# Side-chain replacements in an antibody Fv directed at a DUF2158 domain-containing protein

The surface covered by the binder was a patch of strands and connecting loops, bordered by helical residues, on a DUF2158 domain-containing protein from Gammaproteobacteria. It mixed aliphatic and aromatic side chains with polar groups and accessible backbone. The binder was an antibody Fv, whose heavy (HC) and light (LC) chains were each numbered sequentially. All structures and binding outcomes described here were computed, and none was tested by experiment.

Target sequence: MHIESIYIGLPVYHKDSASCMTMTVRQVLPTGHVVCAWIEHDGREIEKAFWPNELEPGALKFGGSIIG

Starting design: VH: QVQLVESGGGVVRPGRSLRLSCAASGFIDSGNWMNWVRQAPGKGLEWVAYIYLLGNLEYYRDSVKGRFTISRDDSKNTLYLQMNSLRTEDTAVYYCARYENIEDDDIDPIYAMDVWGLGTTVTVSS VL: DIVMTQSPLSLSVTPGEPASISCRSSQSLLLSDGDNLLDWYLQKPGHSPQLLIYLASNRLSGVPDRFSGSGSGTEYTLKISRVEAEDVGVYYCMQSLSMPYTFGQGTKLEIK

Co-folded model of the target and the binder:
């Protein structure tokens, strides 16, 4: 994604993820890093940083309706 | 090349207000963080405030929170710092600085704070 | 607040000799992707700060290759392999991991 399309609360997934697990953008750092969070099966919240080019918007990964 | 030029500094008594301006001479990328950084006479650098242009997010260091307001006017390509209830400890050179994409392409941008203004001097004395 | 501690606070170096400046953070600056969110700046006398090194070890385009950055976590080093007269000024490290963003105290570099 372009960083201009990324905002806190945006649903995203890692473009190379086989599961297309949805994460939520928690922070955009001044360097351009995007901190994303998701809930593991056991209910624990996990955070990891990514670059914008590793991410896809949740609205673009399905053949269904897109909510922008 | 993007250049940043601060203005609006001066000498004022405690309790007064000043408005600093930071005019950008080049294109402002909407993904940039715009910052104010200050330096008291003979002292080190101190980060004051930022505005993130895409989220309209603002953050202030605690010592200025409630007294200083960062804002921008995109039509004038200008960043502002409204400084109210000034104190003697606010005496400093104030720099406008921004994070800029330092890579040659927009596919893999990395931002770093490599664009700084020349600074404007604020003196608060009785 | 993350406290950034530089040492030494002052350096006097003979031209052509190496210099080394340390920066220590009160918390790890290592991001979960492996990047260290630490930058190095030089403020030459009478000038505004200029960026030298970003993400701990990357030289900004146009910065001489005699400057190098290293370190990870809480310990970082800026090295100048051969100091030149134009290197005079105050060097600052800065963290951008957690707000408020904070600078080290500065290290003044002088020529003997």
């Amino acid at each position: 994604m372009h960083i201009e399309s990324i905002y806190i609360g945006l649903p995203v997934y890692h473009k190379d993820s086989a599961s297309c697990m949805t994460m939520t953008v928690r922070q955009v750092l001044p360097t351009g890093h995007v901190v994303c969070a998701w809930i593991e099966h056991d209910g624990r919240e996990i955070e990891k940083a990514f670059w914008p080019n590793e991410l896809e918007p949740g609205a673009l990964k399905f053949g269904g309706s897109i909510i922008g | 090349q993007v250049q940043l030029v601060e203005s609006g500094g001066g000498v004022v008594r405690p309790g007064r207000s000043l408005r600093l301006s930071c005019a950008a001479s080049g294109f402002i990328d909407s993904g940039n963080w715009m910052n104010w950084v200050r330096q008291a006479p003979g002292k080190g650098l101190e980060w004051v405030a930022y505005i993130y242009l895409l989220g309209n997010l603002e953050y202030y260091r605690d010592s200025v929170k409630g007294r200083f307001t960062i804002s921008r006017d995109d039509s004038k390509n200008t960043l502002y710092l409204q400084m109210n209830s000034l104190r003697t400890e606010d005496t400093a050179v104030y720099y406008c600085a921004r994070y800029e994409n330092i890579e040659d392409d927009d596919i893999d941008p990395i931002y770093a704070m490599d664009v700084w203004g020349l600074g404007t001097t604020v003196t608060v004395s009785s | 607040d993350i406290v950034m501690t530089q040492s030494p606070l002052s350096l006097s170096v003979t031209p052509g000799e190496p210099a080394s400046i340390s920066c220590r953070s009160s918390q790890s600056l290592l991001l979960s992707d492996g990047d260290n969110l630490l930058d190095w700046y030089l403020q030459k006398p009478g000038h505004s700060p200029q960026l030298l090194i970003y993400l701990a070890s990357n030289r900004l385009s146009g910065v001489p290759d005699r400057f190098s950055g290293s370190g990870s976590g809480t310990e970082y080093t800026l090295k100048i392999s051969r100091v030149e007269a134009e290197d005079v000024g105050v060097y600052y490290c800065m963290q951008s991991l957690s707000m408020p963003y904070t600078f080290g105290q500065g290290t003044k570099l002088e020529i003997k």

In the starting model, the target stretch from V28 to T31 was surrounded largely by aromatic binder residues. The light chain covered target H33, K48 and A49, while the heavy chain reached target I3 and E4 as well as W51 and N53. Each round was built on, and compared with, the best design up to that point, called the baseline.

## HC I110→L

With HC I110→L in place, the target was predicted to be engaged far worse than by the baseline. The isoleucine, in CDR-H3, had rested against target W51, whereas the leucine variant could not be placed reliably on the target. The two side chains are equal in size and similarly hydrophobic, but isoleucine branches closer to the backbone. That shape probably mattered for fitting the indole ring or holding the loop, and isoleucine was kept.

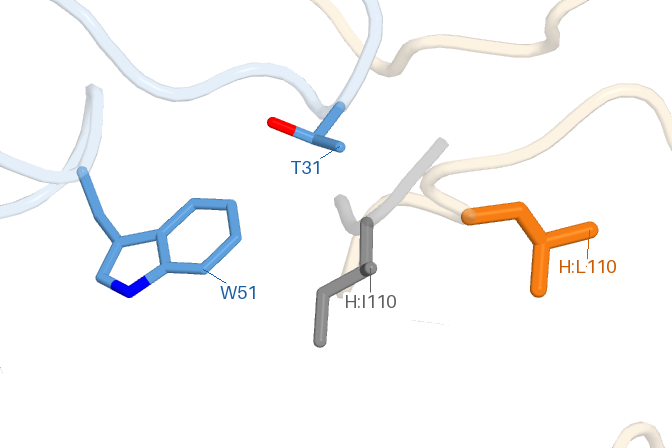
HC I110→L beside target T31 and W51, with the old side chain in gray, the new one in orange and target residues in blue. Each close-up shows one of several predicted models, with close polar atoms joined by dashes; a bond that most other predictions lack is treated as absent in the text.

## LC L31→N/LC L55→Y

The LC L31→N/LC L55→Y mutant was expected to bind much less avidly than the baseline. LC L31 in CDR-L1 had lain against target L29, H33 and A49, and LC L55 in CDR-L2 against target H33 and W51. No dependable binding mode emerged for the variant. A polar amide may have suited the first patch poorly, or tyrosine may have crowded the second, but the effects could not be separated. Both leucines stayed.

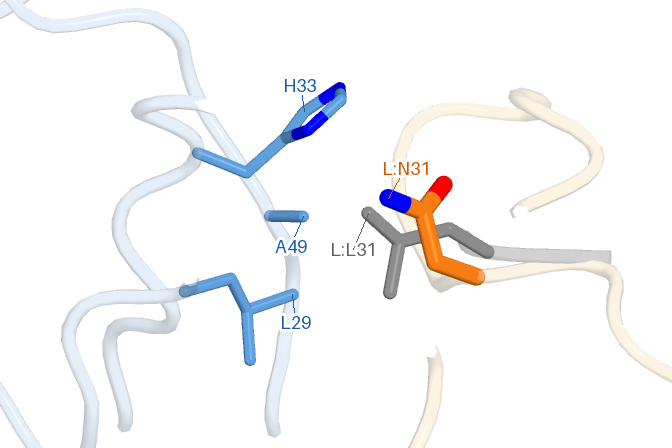
LC L31→N with target L29, H33 and A49.

## HC Y111→L

What HC Y111→L did to predicted binding was reduce it sharply from the baseline. This CDR-H3 tyrosine had packed against target I3 and T31 while its backbone formed a hydrogen bond with that of T31. With leucine, the arrangement of the complex became uncertain. Leucine can make the same backbone bond, so the loss pointed to the side chain, whose broad ring may have held the backbones in register. Tyrosine was retained.

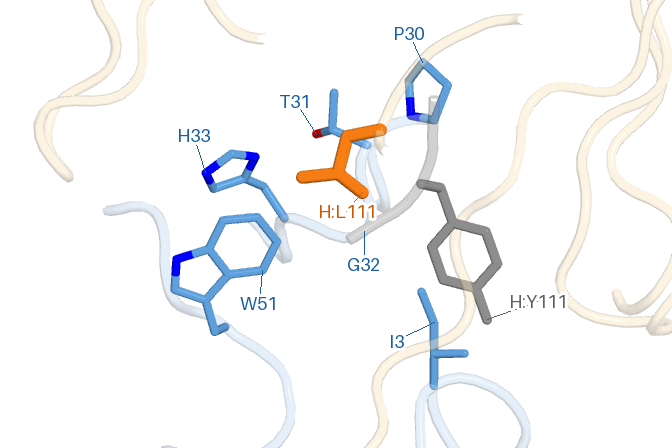
HC Y111→L among target I3, P30, T31, G32, H33 and W51.

## HC W33→Y/LC D33→N

Carrying HC W33→Y/LC D33→N, the binder was predicted to bind more readily than the baseline. The CDR-H1 tryptophan had covered target V28, L29 and P30. Tyrosine preserved the packing on L29 and P30 and formed a hydrogen bond to the backbone of V28. In CDR-L1, asparagine reproduced the aspartate's hydrogen bond to target H33 and its contact with A49, without the charge.

Elsewhere, HC D29 no longer sat close to the similarly charged target E4. The smaller ring, the new bond or the altered electrostatics could each have contributed, and the pair entered the baseline together.

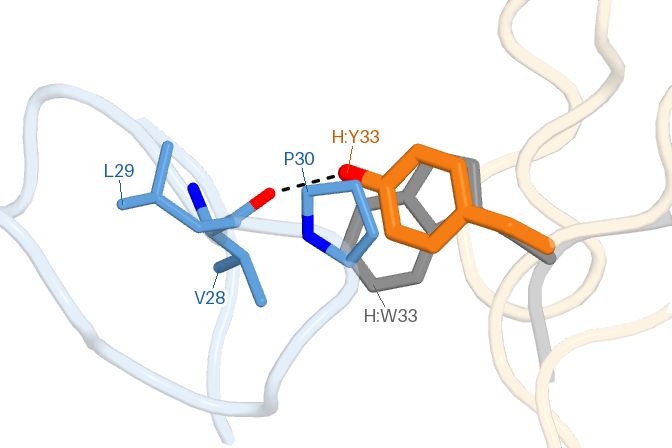
HC W33→Y with target V28, L29 and P30.

## HC L54→I/LC L31→I

As far as modelled binding went, HC L54→I/LC L31→I was detrimental. In the baseline, HC L54 of CDR-H2 touched target I3 and E4, but isoleucine reached only E4. At LC 31, isoleucine kept target H33 and A49 and lost L29, and nearby LC N33 lost its packing on A49. Moving the branch toward the backbone seemed to shorten the effective reach at both sites, although either might have caused the decline. Neither replacement was kept.

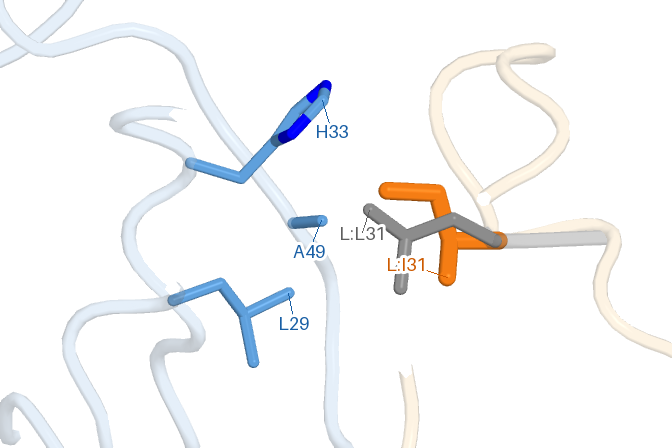
LC L31→I beside target L29, H33 and A49.

## HC Y52→W/HC Y99→V/LC S32→Y

With HC Y52→W/HC Y99→V/LC S32→Y in place, computed engagement fell far below the baseline. HC Y52 had contacted target V28, and HC Y99 target P30. LC S32 had sat against target K48 and hydrogen-bonded to the backbone of A49. The variant gave no trustworthy complex from which to read new contacts. Added bulk at HC 52 or LC 32 and loss of the ring at HC 99 were all plausible causes, and the baseline stood.

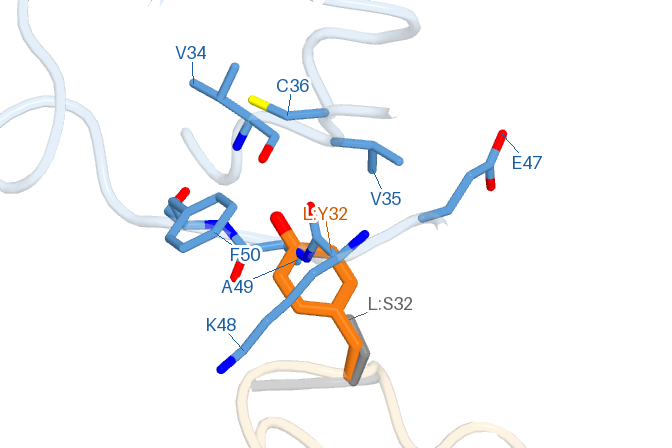
LC S32→Y with target V34 to C36 and E47 to F50.

## LC Y101→L

The LC Y101→L mutant was expected to bind about as well as the baseline. The CDR-L3 tyrosine had leaned on target P30, while leucine made no persistent contact with the target. This contact therefore appeared dispensable, perhaps because HC Y33 and HC Y99 also covered the proline. With no clear gain, tyrosine remained.

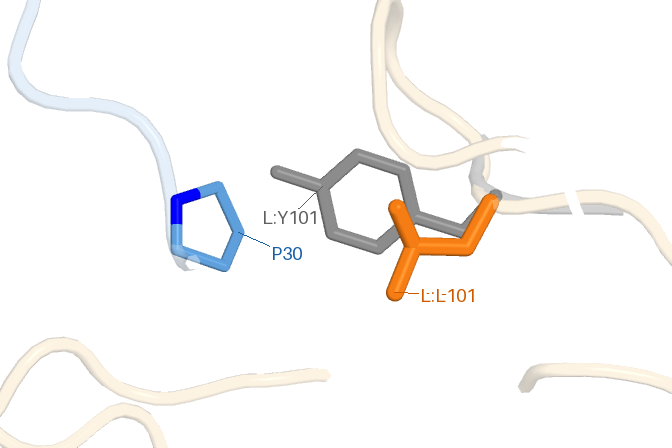
LC Y101→L and target P30.

## HC P109→Q

The effect of HC P109→Q on predicted binding was to improve it over the baseline. The CDR-H3 proline had only grazed target W51. Glutamine packed against target H2 and I3 and hydrogen-bonded to the backbone of I3. Its longer, flexible, polar side chain probably let the loop take hold of the target's N-terminal segment, though freeing the backbone from proline may also have helped. The gain came even as HC D29 returned to the vicinity of target E4, and glutamine was carried forward.

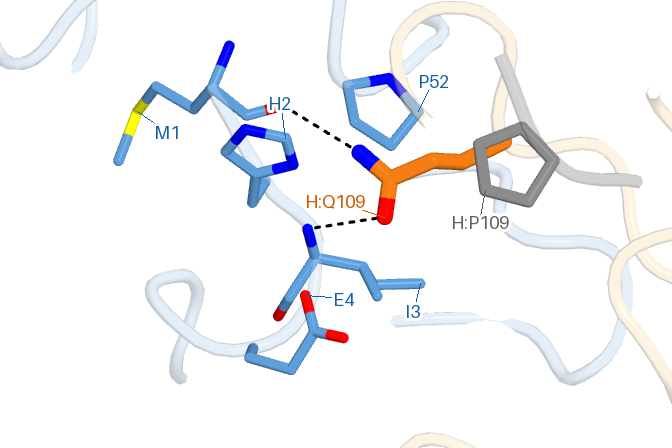
HC P109→Q with target M1, H2, I3, E4 and P52.

## HC Y33→I/HC L54→K/HC I107→Q

Bearing HC Y33→I/HC L54→K/HC I107→Q, the binder was predicted to bind far less readily than the baseline. HC Y33 had bonded to the backbone of target V28 and covered L29 and P30, HC L54 had met target E4, and HC I107 in CDR-H3 had brushed target N53. The variant's position on the target was unresolved. Loss of the aromatic ring was one possible cause, and any attraction between lysine and target E4 was evidently too little to rescue the combination. All three were discarded.

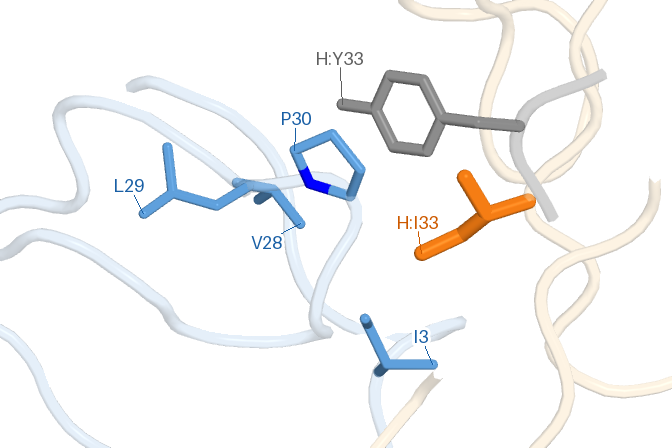
HC Y33→I with target I3, V28, L29 and P30.

## LC Y101→W

For computed binding, LC Y101→W was strongly detrimental relative to the baseline. Tyrosine had contacted target P30, and with tryptophan no credible docking was obtained. Since leucine had given up that contact at no evident cost, the likelier explanation was that the larger indole did not fit. The baseline kept its tyrosine.

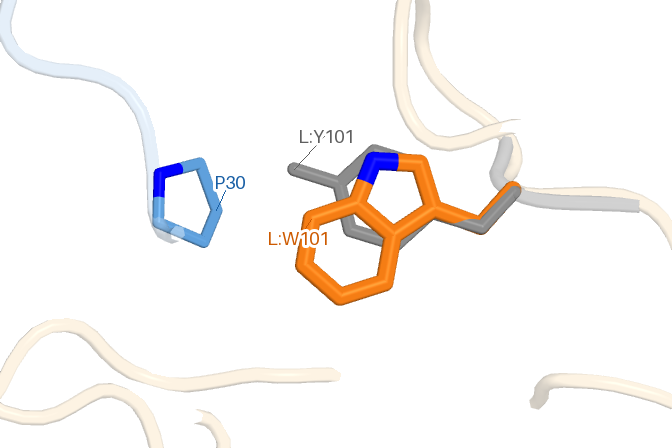
LC Y101→W and target P30.

## LC D35→V

With LC D35→V in place, the target was predicted to be held much more weakly than by the baseline. This CDR-L1 aspartate had both packed against target H33 and hydrogen-bonded to it. The valine variant had no well-defined bound position. A carboxylate is a good partner for a histidine ring, whereas the valine side chain cannot form hydrogen bonds, so the polar pairing was probably important. Aspartate was retained.

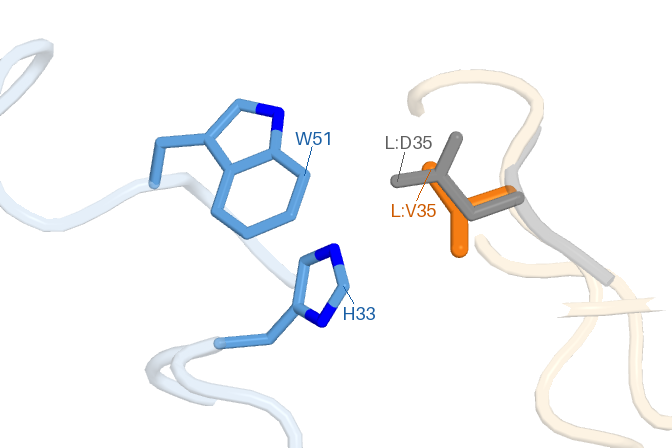
LC D35→V beside target H33 and W51.

## HC Y99→L

The HC Y99→L mutant was expected to bind far less avidly than the baseline. The CDR-H3 tyrosine had pressed against target P30, but leucine found no stable contact and the binder shifted. HC Y33 lost its bond to the backbone of target V28 and its packing on L29, and HC D108 lost its hydrogen bond to target N53. A new contact between LC L37 and target H33 did not compensate. The ring thus appeared to seat the wider interface, and it was kept.

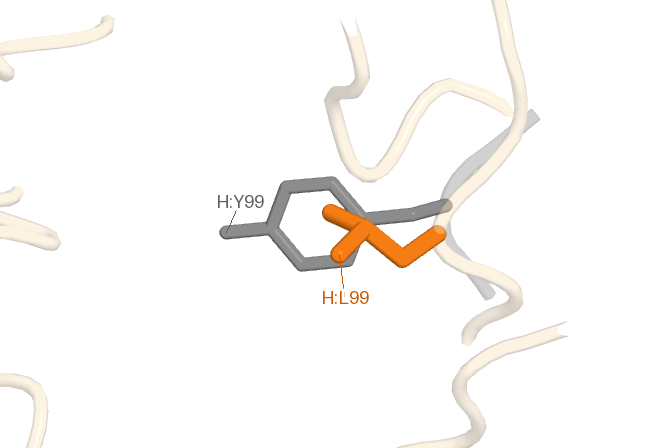
The old and new side chains of HC Y99→L.

## HC D29→R/HC Q109→R/LC L31→Y

What HC D29→R/HC Q109→R/LC L31→Y did to modelled binding was reduce it greatly from the baseline. HC D29 in CDR-H1 had lain near target E4, so arginine offered a complementary charge in principle. However, the other replacements put larger residues where HC Q109 had held target H2 and I3, and where LC L31 had fitted against target L29, H33 and A49. Crowding was possible, but the complex was too uncertain to show the cause. None was adopted.

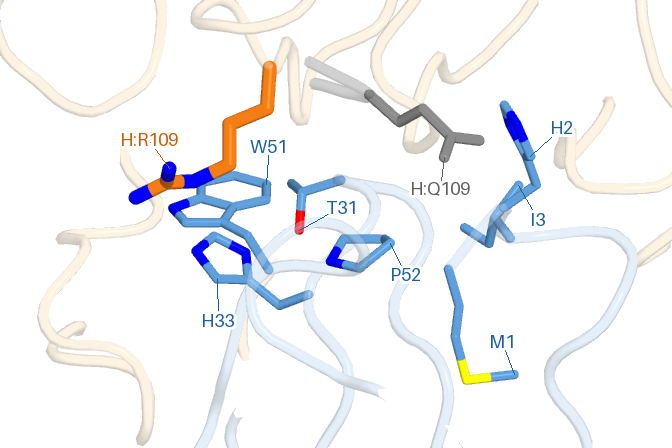
HC Q109→R with target M1, H2, I3, T31, H33, W51 and P52.

## HC Y52→F/HC Y111→F/LC S32→D

Given HC Y52→F/HC Y111→F/LC S32→D, the binder was predicted to bind much less readily than the baseline. HC Y52 had by then only skimmed target V28, whereas HC Y111 had engaged target I3 and T31, and LC S32 target K48 and the backbone of A49. No reliable new contacts could be assigned. Both rings survived, which left the missing hydroxyls or the new charge as candidate causes. Aspartate might attract target K48, but its side chain cannot donate a hydrogen bond as serine's can. The baseline was unchanged.

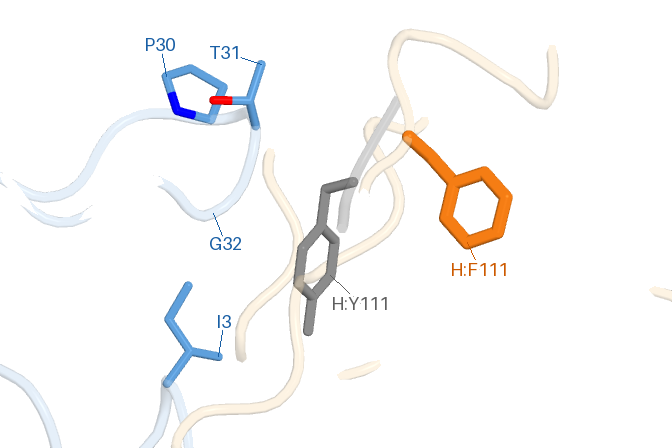
HC Y111→F with target I3, P30, T31 and G32.

## HC Y33→F/HC D108→N/LC S96→D

As far as predicted binding went, HC Y33→F/HC D108→N/LC S96→D was beneficial relative to the baseline. Phenylalanine kept the packing on target L29 and P30 but gave up the bond to the backbone of V28, suggesting that this bond was not essential. HC N108 hydrogen-bonded to target N53, as aspartate had. In CDR-L3, LC S96 had lightly touched target T31, and aspartate made similarly faint contact with P30 and T31. LC L55 lost its packing on target H33. These contacts did not explain the gain, and all three replacements were carried forward without any being singled out.

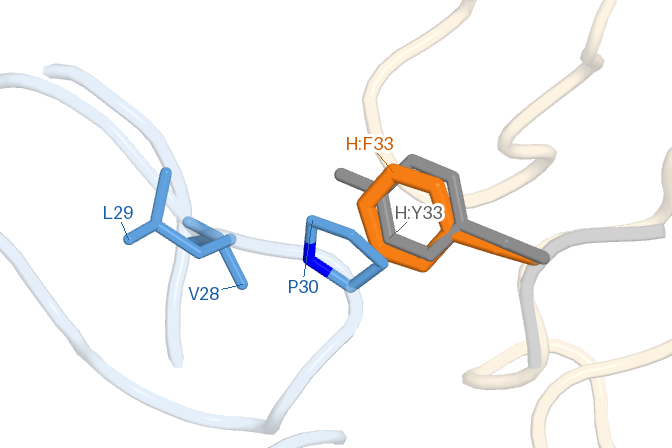
HC Y33→F beside target V28, L29 and P30.

## HC W33→F/HC D108→N/HC P109→Q/LC D33→N/LC S96→D

The best design overall combined these five replacements. It was predicted to bind far better than the starting design, although its modelled interface carried only moderate confidence.

Final design: VH: QVQLVESGGGVVRPGRSLRLSCAASGFIDSGNFMNWVRQAPGKGLEWVAYIYLLGNLEYYRDSVKGRFTISRDDSKNTLYLQMNSLRTEDTAVYYCARYENIEDDDINQIYAMDVWGLGTTVTVSS VL: DIVMTQSPLSLSVTPGEPASISCRSSQSLLLSNGDNLLDWYLQKPGHSPQLLIYLASNRLSGVPDRFSGSGSGTEYTLKISRVEAEDVGVYYCMQDLSMPYTFGQGTKLEIK

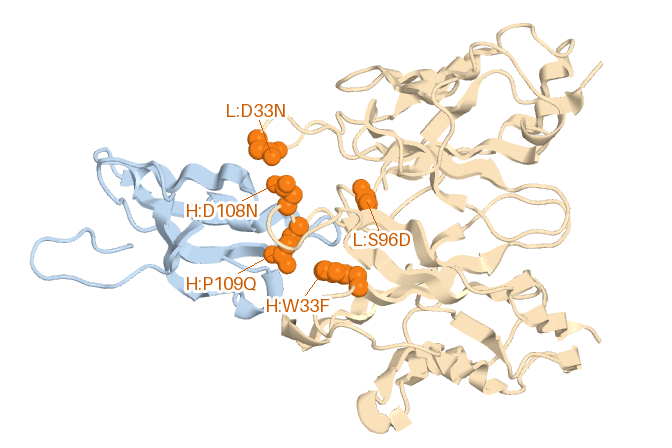
The whole final complex, with the target in pale blue, the binder in pale orange and side chains that differ from the start as orange spheres.

The predictions favored aromatic cover over target L29 to T31, with phenylalanine or tyrosine at HC 33 and tyrosine at HC 99 and HC 111. In the rest of CDR-H3, they favored glutamine at HC 109 to reach target H2 and I3, and isoleucine at HC 110 against target W51. Asparagine or aspartate at HC 108 supplied a hydrogen bond to target N53. On the light chain, the clearest preference was for aspartate at LC 35, which bonded to target H33 and W51 in the final model. Leucines at LC 31, LC 55 and HC 54, serine at LC 32 and tyrosine at HC 52 were also favored, though only on evidence from combined replacements.

The changes to avoid, by the same predictions, were leucine at HC 99, HC 110 or HC 111, valine at LC 35, and tryptophan at LC 101, where a smaller residue was tolerated. Hydrophobicity alone did not appear to satisfy this surface, which in the models called for closely matched side-chain shapes and well-placed polar partners.